# Stepwise changes to a minibinder against an ABM domain-containing protein

The target was an ABM domain-containing protein.

Target sequence: MLGPRHRRARDGVAFAVVIEVDNSREDPEEGRRGLREELLPVLRGLPGFQSAQLMAAHERGLGFACVVFATREQAEELAGWFTVGAVIRPGVTVVRNEVIEVVASA

Starting minibinder: MSDEELLELLKKKLGEPYAFNKPQEKALVRALRGKKPENPYQRFVMASFRKPIEEVKEELKKQ

A model of the two together, with the target as the first chain:
């Protein structure tokens, strides 16, 4: 591995929780507000949190999230709250949930 | 009021398929009883359902 300033956020192994949701029953404006104002601040406070991309295409009933953590255990802890089939917000149901190694990022 | 009764009130307010997992249910009941989250996960769930939780709590106060 690299010297004293190795990995952490740039060079180390990190793990993403990759979530797909069906958001077809959610009001798009309220959905965007909730993601920005309610969900993201909570995610930023989670142990090991590194970054999040919260994506929505409401016209297609589609939502994705990629939330990156420093360790697999931290990612898996969050993923346990997004079980497939769960209603995680009004009008939003989890369709897919995976914890995946981050191989490269920019 | 029992945990189950509180969750049923919330589910009726939501009008959606009621597929909560166990950790969500615990967080939702805590919020409905006016208690603070014990961990970041509960905070996440409470934030996600803040509006319907507040609506149920307001209805209970009016009764």
């Amino acid at each position: 591995m690299l010297g004293p300033r190795h990995r952490r956020a740039r060079d180390g192994v990190a793990f993403a929780v990759v979530i797909e949701v069906d958001n077809s029953r959610e009001d798009p404006e309220e959905g965007r507000r909730g993601l920005r104002e309610e969900l993201l601040p909570v995610l930023r406070g989670l142990p090991g949190f590194q970054s999040a991309q919260l994506m929505a295409a409401h016209e297609r009933g589609l939502g994705f999230a990629c939330v990156v953590f420093a360790t697999r255990e931290q990612a898996e802890e969050l993923a346990g709250w997004f079980t497939v089939g769960a209603v995680i917000r009004p009008g939003v149901t989890v369709v897919r949930n995976e914890v995946i190694e981050v191989v490269a990022s920019a | 009021m029992s945990d189950e009764e509180l969750l049923e009130l919330l589910k009726k307010k939501l009008g959606e398929p009621y597929a909560f997992n166990k950790p969500q249910e615990k967080a939702l009941v805590r919020a409905l009883r006016g208690k603070k989250p014990e961990n970041p996960y509960q905070r996440f769930v409470m934030a996600s359902f803040r509006k319907p939780i507040e609506e149920v709590k307001e209805e209970l106060k009016k009764q």

All structures and binding effects described here were predicted by computer, and none was measured.

## Binder helix 3 and the loop leading into it

In step 1, A47L was predicted to bind better than the starting design. Binder A47, in helix 3, packed against E38 in a helix of the target, and leucine kept the same partner. Glutamate has a nonpolar stretch beneath its charged tip, which the larger leucine may have covered more fully. The mutation was kept, making this variant the parent sequence, the design on which the next mutation was built.

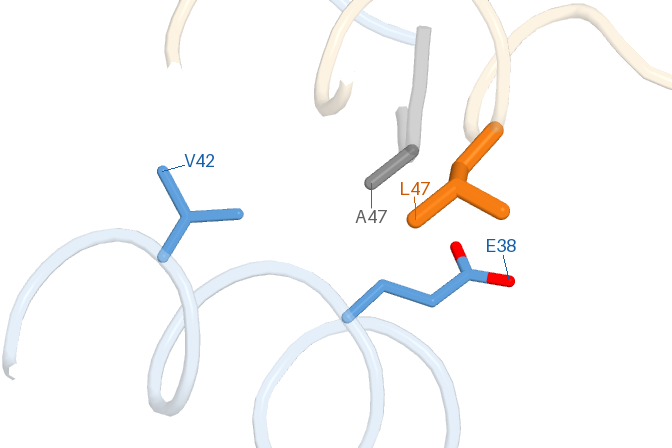
Close-up of A47L with target E38 and V42, showing the old side chain in gray, the new one in orange and target residues in blue. Throughout, dashed lines are the polar contacts of just the one model drawn; the discussion ignores those that don't recur across predictions.

In step 2, computed binding strength for the L47R variant seemed lower than for the parent sequence. Arginine might have paired with the acidic target E38, but it made no lasting contact at all. Binder Y18 gained a hydrogen bond to the backbone of target G91, while binder P23 lost target W81, and binder P40 and Y41 lost target L46. Nonpolar packing apparently suited position 47 better than a long, flexible cation, and leucine stayed.

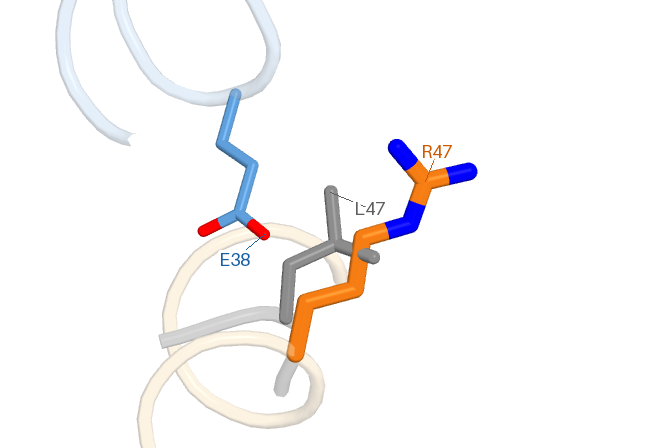
Close-up of L47R with target E38.

Step 3 gave a binder carrying N39Y, which fell far short of the parent sequence in predicted binding. Binder N39, in the loop before helix 3, only grazed target W81, and tyrosine found no stable partner. Binder F44 picked up W81, but P23 lost it, and binder Y41 lost target L46 and E77. The bulky ring may have disturbed how the start of the helix sat on the target. The mutation was discarded.

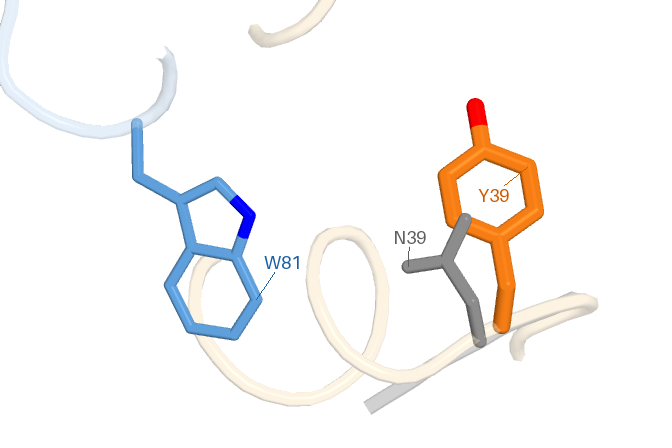
Close-up of N39Y with target W81.

## The face toward target V42, W81 and F82

Step 4 introduced F44Y, and its predicted standing was above that of the parent sequence. Binder F44, in helix 3, lay against the hydrophobic target residues L39, V42 and F82. Tyrosine preserved that packing, extended it to target E38 and formed a hydrogen bond with target R89. The added hydroxyl probably helped because it reached a polar partner while the ring stayed in its nonpolar site. F44Y joined A47L in the parent sequence.

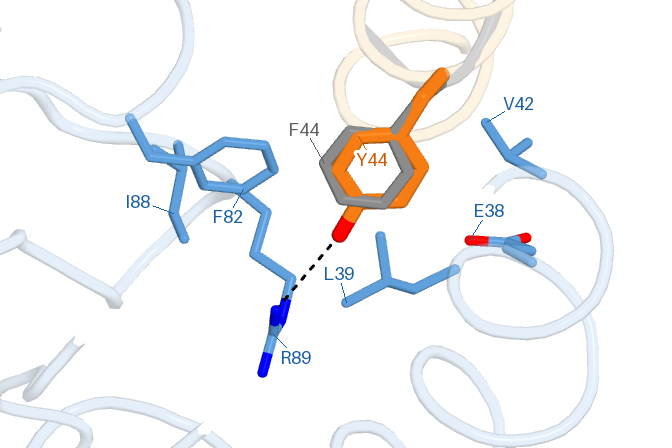
Close-up of F44Y with target E38, L39, V42, F82, I88 and R89.

With V45L, in step 5, the binder likely ranked below the parent sequence in predicted affinity. Both valine and leucine packed against target W81 from helix 3, so the contacts did not explain the decline. The longer side chain may simply have fitted less comfortably against the tryptophan ring. Valine was retained.

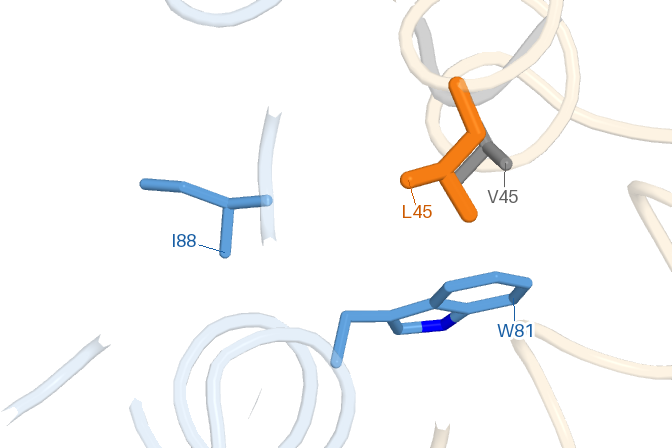
Close-up of V45L with target W81 and I88.

Once Y44W was introduced in step 6, the design became a weaker binder in the predictions. Tryptophan still packed against target L39, V42 and F82 and also reached W81 and I88, but it gave up E38 and the hydrogen bond to R89. Elsewhere, binder N21 lost its hydrogen bond to the backbone of target W81, binder P23 lost its packing on that residue, and binder Y41 lost target L46. The larger ring seemed to gain hydrophobic partners at the expense of the surrounding fit, so tyrosine remained.

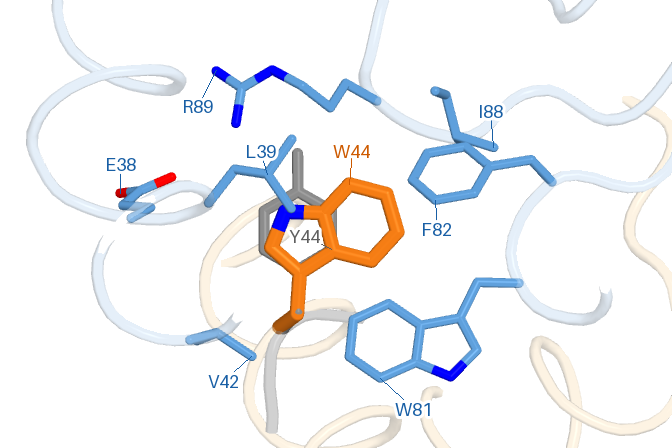
Close-up of Y44W with target E38, L39, V42, W81, F82, I88 and R89.

In step 7, Y41H was predicted to bind about as well as the parent sequence. Binder Y41, early in helix 3, packed against target L46, E77, L78 and W81 and hydrogen-bonded to the L78 backbone. The smaller histidine held only W81. Contacts with that tryptophan also changed hands, as binder P40 and Y44 gained it while P23, Q42 and V45 lost it. The broad reach of tyrosine was apparently dispensable, but histidine offered no advantage and was not adopted.

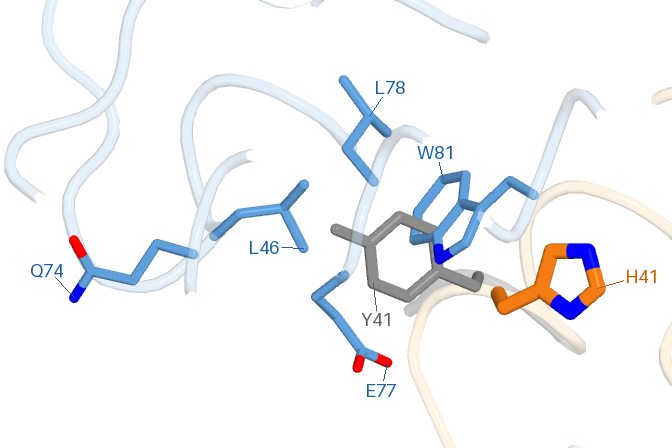
Close-up of Y41H with target L46, Q74, E77, L78 and W81.

In step 8, modelled binding for the R43V variant appeared far weaker than for the parent sequence. Binder R43, in helix 3, only brushed target V42, and valine made no persistent contact. The larger losses lay farther off, where binder A19 lost its backbone hydrogen bond with target V87, and binder N21 and P23 lost their hold on target W81. Valine branches close to the backbone and favors helices less than arginine does, so it may have unsettled the binder's own structure. Arginine was kept.

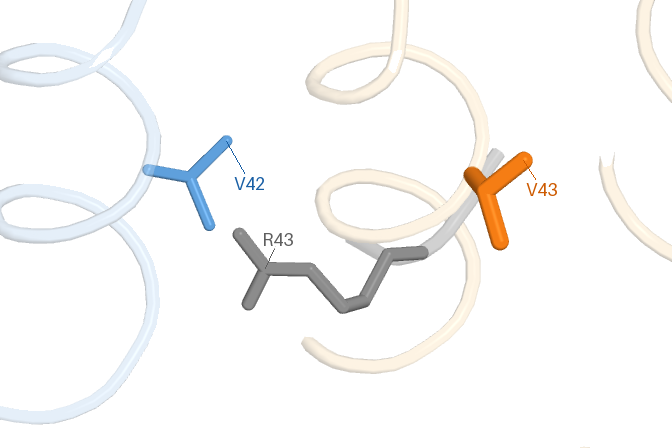
Close-up of R43V with target V42.

## The margins of the contact surface

Step 9 produced a binder carrying R50E, which roughly matched the parent sequence in computed binding. Binder R50, late in helix 3, formed a salt bridge with target E38 but also sat near the positive target R33. Glutamate engaged neither in a sustained way. Removing an attraction and a repulsion together may have left little net change, and the mutation was not carried forward.

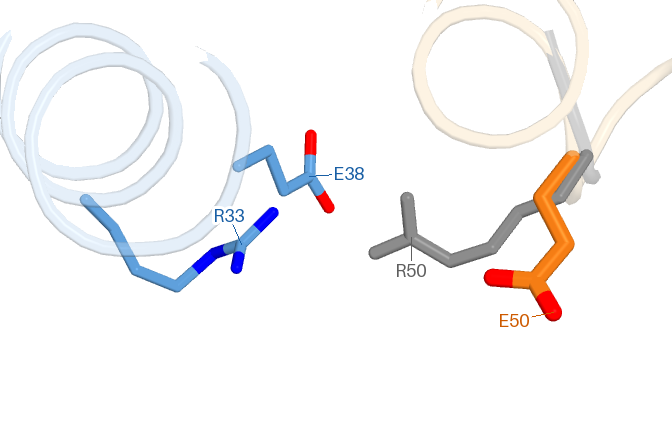
Close-up of R50E with target R33 and E38.

The mutation in step 10 was P40I, and the predictions placed it behind the parent sequence. Binder P40, at the start of helix 3, packed against target L46, whereas isoleucine lay against target V42 and W81. Binder Y44 gained target W81 and binder P52 gained target P90, but binder P23 lost W81 and binder Y41 lost target L46 and E77. Proline suits the first turn of a helix, and its rigidity may have been worth more than the new packing. It stayed in place.

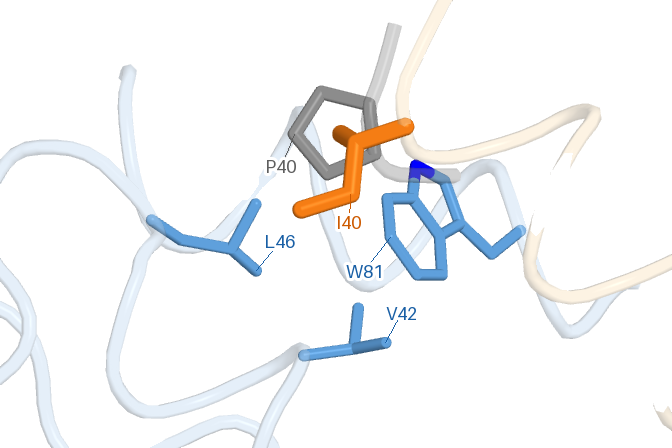
Close-up of P40I with target V42, L46 and W81.

With F20Y, in step 11, the design was expected to rank below the parent sequence as a binder. This binder loop residue made only glancing contact with target V87, whether it was phenylalanine or tyrosine, leaving no evident explanation at the interface. Unlike the hydroxyl added at position 44, this one found no hydrogen-bonding partner on the target. The mutation was dropped.

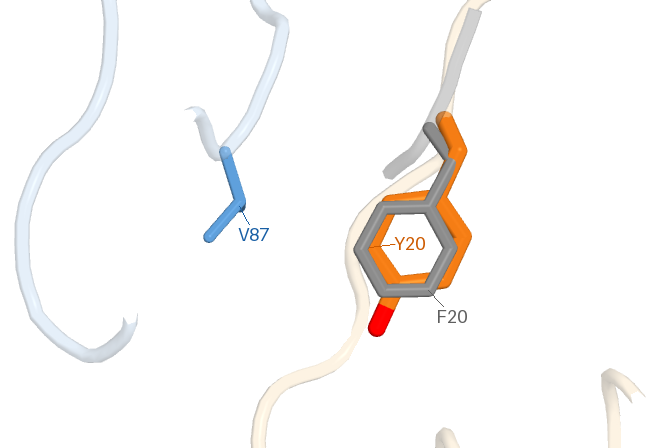
Close-up of F20Y with target V87.

Once Y41P was introduced in step 12, predicted binding became neither appreciably tighter nor weaker. Proline kept the packing against target L46 and W81 but lost E77 and L78, including the backbone hydrogen bond. Meanwhile, binder Y44 gained packing against target R89, and binder S48 formed a hydrogen bond to it. Tyrosine, histidine and proline all touched target W81 and fared similarly, suggesting that this contact might be all position 41 needed to supply. The parent sequence kept Y41.

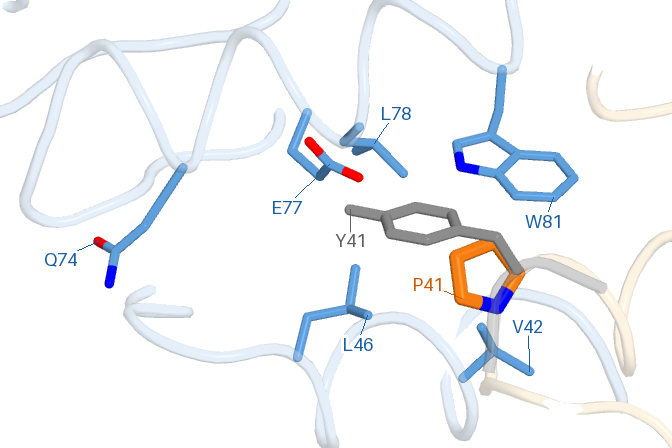
Close-up of Y41P with target V42, L46, Q74, E77, L78 and W81.

## Binder helix 1 and the loop that follows it

In step 13, Y18S was predicted to bind more tightly than the parent sequence. Binder Y18 packed against V87 in a loop of the target, while the much smaller serine scarcely reached it. Reduced contact did not in itself account for the gain. One possibility was that a small polar residue let the binder loop settle more easily against the target loop. Y18S was added to the parent sequence alongside F44Y and A47L.

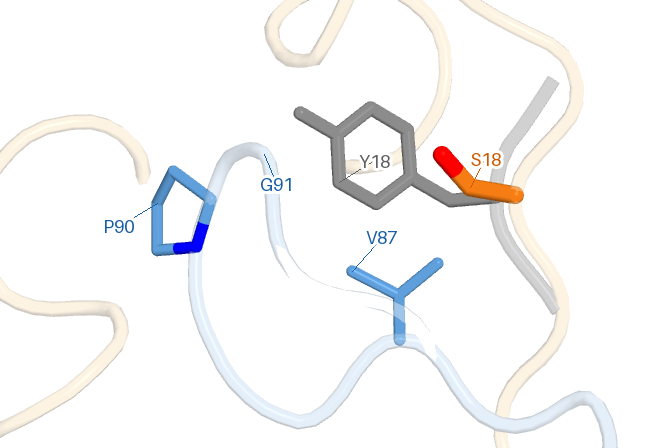
Close-up of Y18S with target V87, P90 and G91.

In step 14, computed binding strength for the A19K variant seemed about level with the parent sequence. Binder A19 formed a backbone-to-backbone hydrogen bond with target V87, and lysine preserved it, while binder S48 gained a hydrogen bond to target R89. A bond between main-chain atoms can survive a very different side chain, which probably explained the tolerance. Alanine was retained.

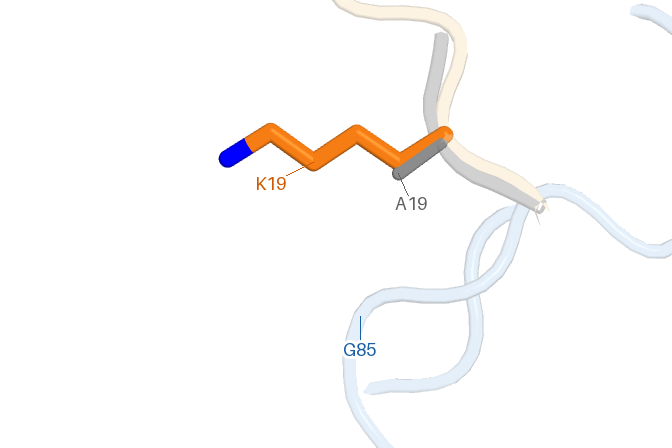
Close-up of A19K with target G85.

Step 15 yielded a binder carrying L14V, which performed much like the parent sequence in predicted binding. Binder L14, in helix 1, packed against target P90, which the shorter valine hardly reached. Binder E16 also lost its salt bridge with target R25, while binder P17 gained packing against target T93. These contacts either contributed little or offset one another, and the mutation was left out.

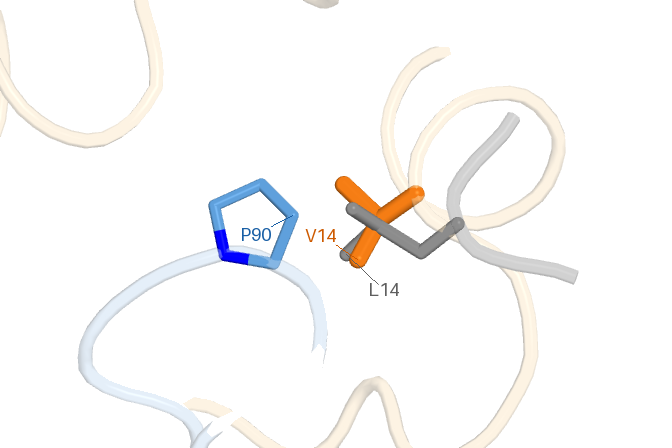
Close-up of L14V with target P90.

## Binder helix 3 opposite target E38

Step 16 introduced L47E, whose predicted affinity stood far below that of the parent sequence. Glutamate still packed against target E38, as leucine had, but brought a negative charge close to another. Binder N21 gained packing against target T83 and binder Y44 against target W81, while binder P23 lost W81 and binder P40 and Y41 lost target L46. Charge repulsion was a likely cause, although the earlier decline with arginine suggested that losing a nonpolar side chain also mattered. Leucine was kept.

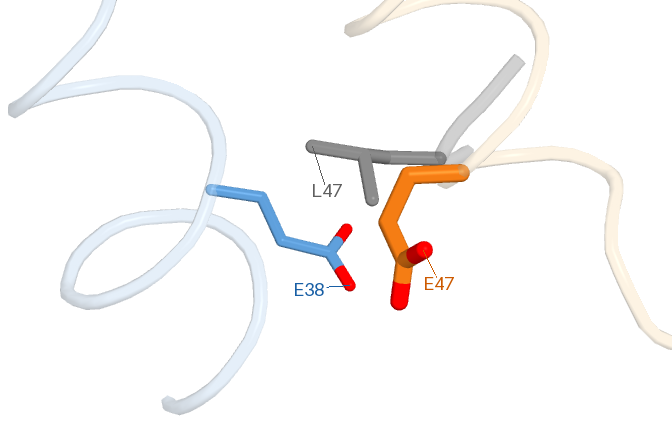
Close-up of L47E with target E38.

## The whole interface

The best design overall combined Y18S, F44Y and A47L. It was predicted to bind far better than the starting design, and its interface was modelled with confidence.

Final minibinder: MSDEELLELLKKKLGEPSAFNKPQEKALVRALRGKKPENPYQRYVMLSFRKPIEEVKEELKKQ

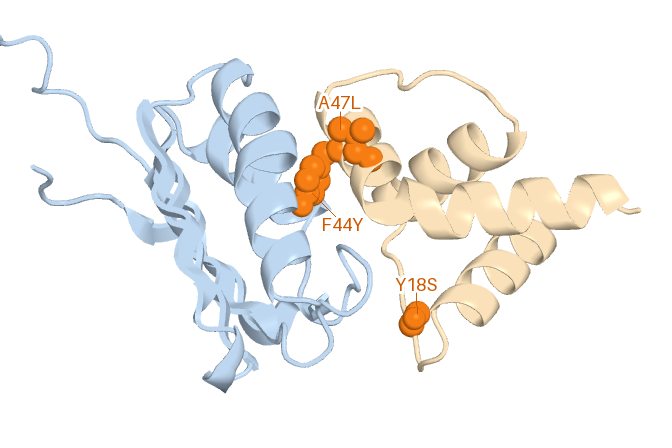
The whole final complex, with the target in pale blue, the binder in pale orange and the side chains that differ from the start as orange spheres.

The predictions favored a binder whose helix 3 covered the target's hydrophobic surface and reached its charged edge. Binder position 44 did best with tyrosine, which packed against target L39, V42 and F82 and hydrogen-bonded to R89. Position 47 did best with nonpolar leucine against target E38. Binder P40 on target L46 and binder V45 on target W81 were both preferred to the larger aliphatic residues tried. Binder F49 lay across target V87 through P90, though it was never varied.

Outside that helix, binder A19 and Q24 hydrogen-bonded to the backbone of target V87, and binder N21 to target T83 and the W81 backbone. In the binder loop, the predictions preferred small, polar serine at position 18 and phenylalanine at position 20. Binder positions 14, 19, 41 and 50 tolerated the replacements tried, even where contacts were lost.

The changes to avoid, according to the predictions, were a charge at binder position 47, especially a negative one, the extra bulk of tryptophan at 44, and tyrosine at 39 or valine at 43. Those last two positions had little contact with the target, yet mutating them caused large predicted losses, perhaps because N39 and R43 helped hold the binding surface in shape.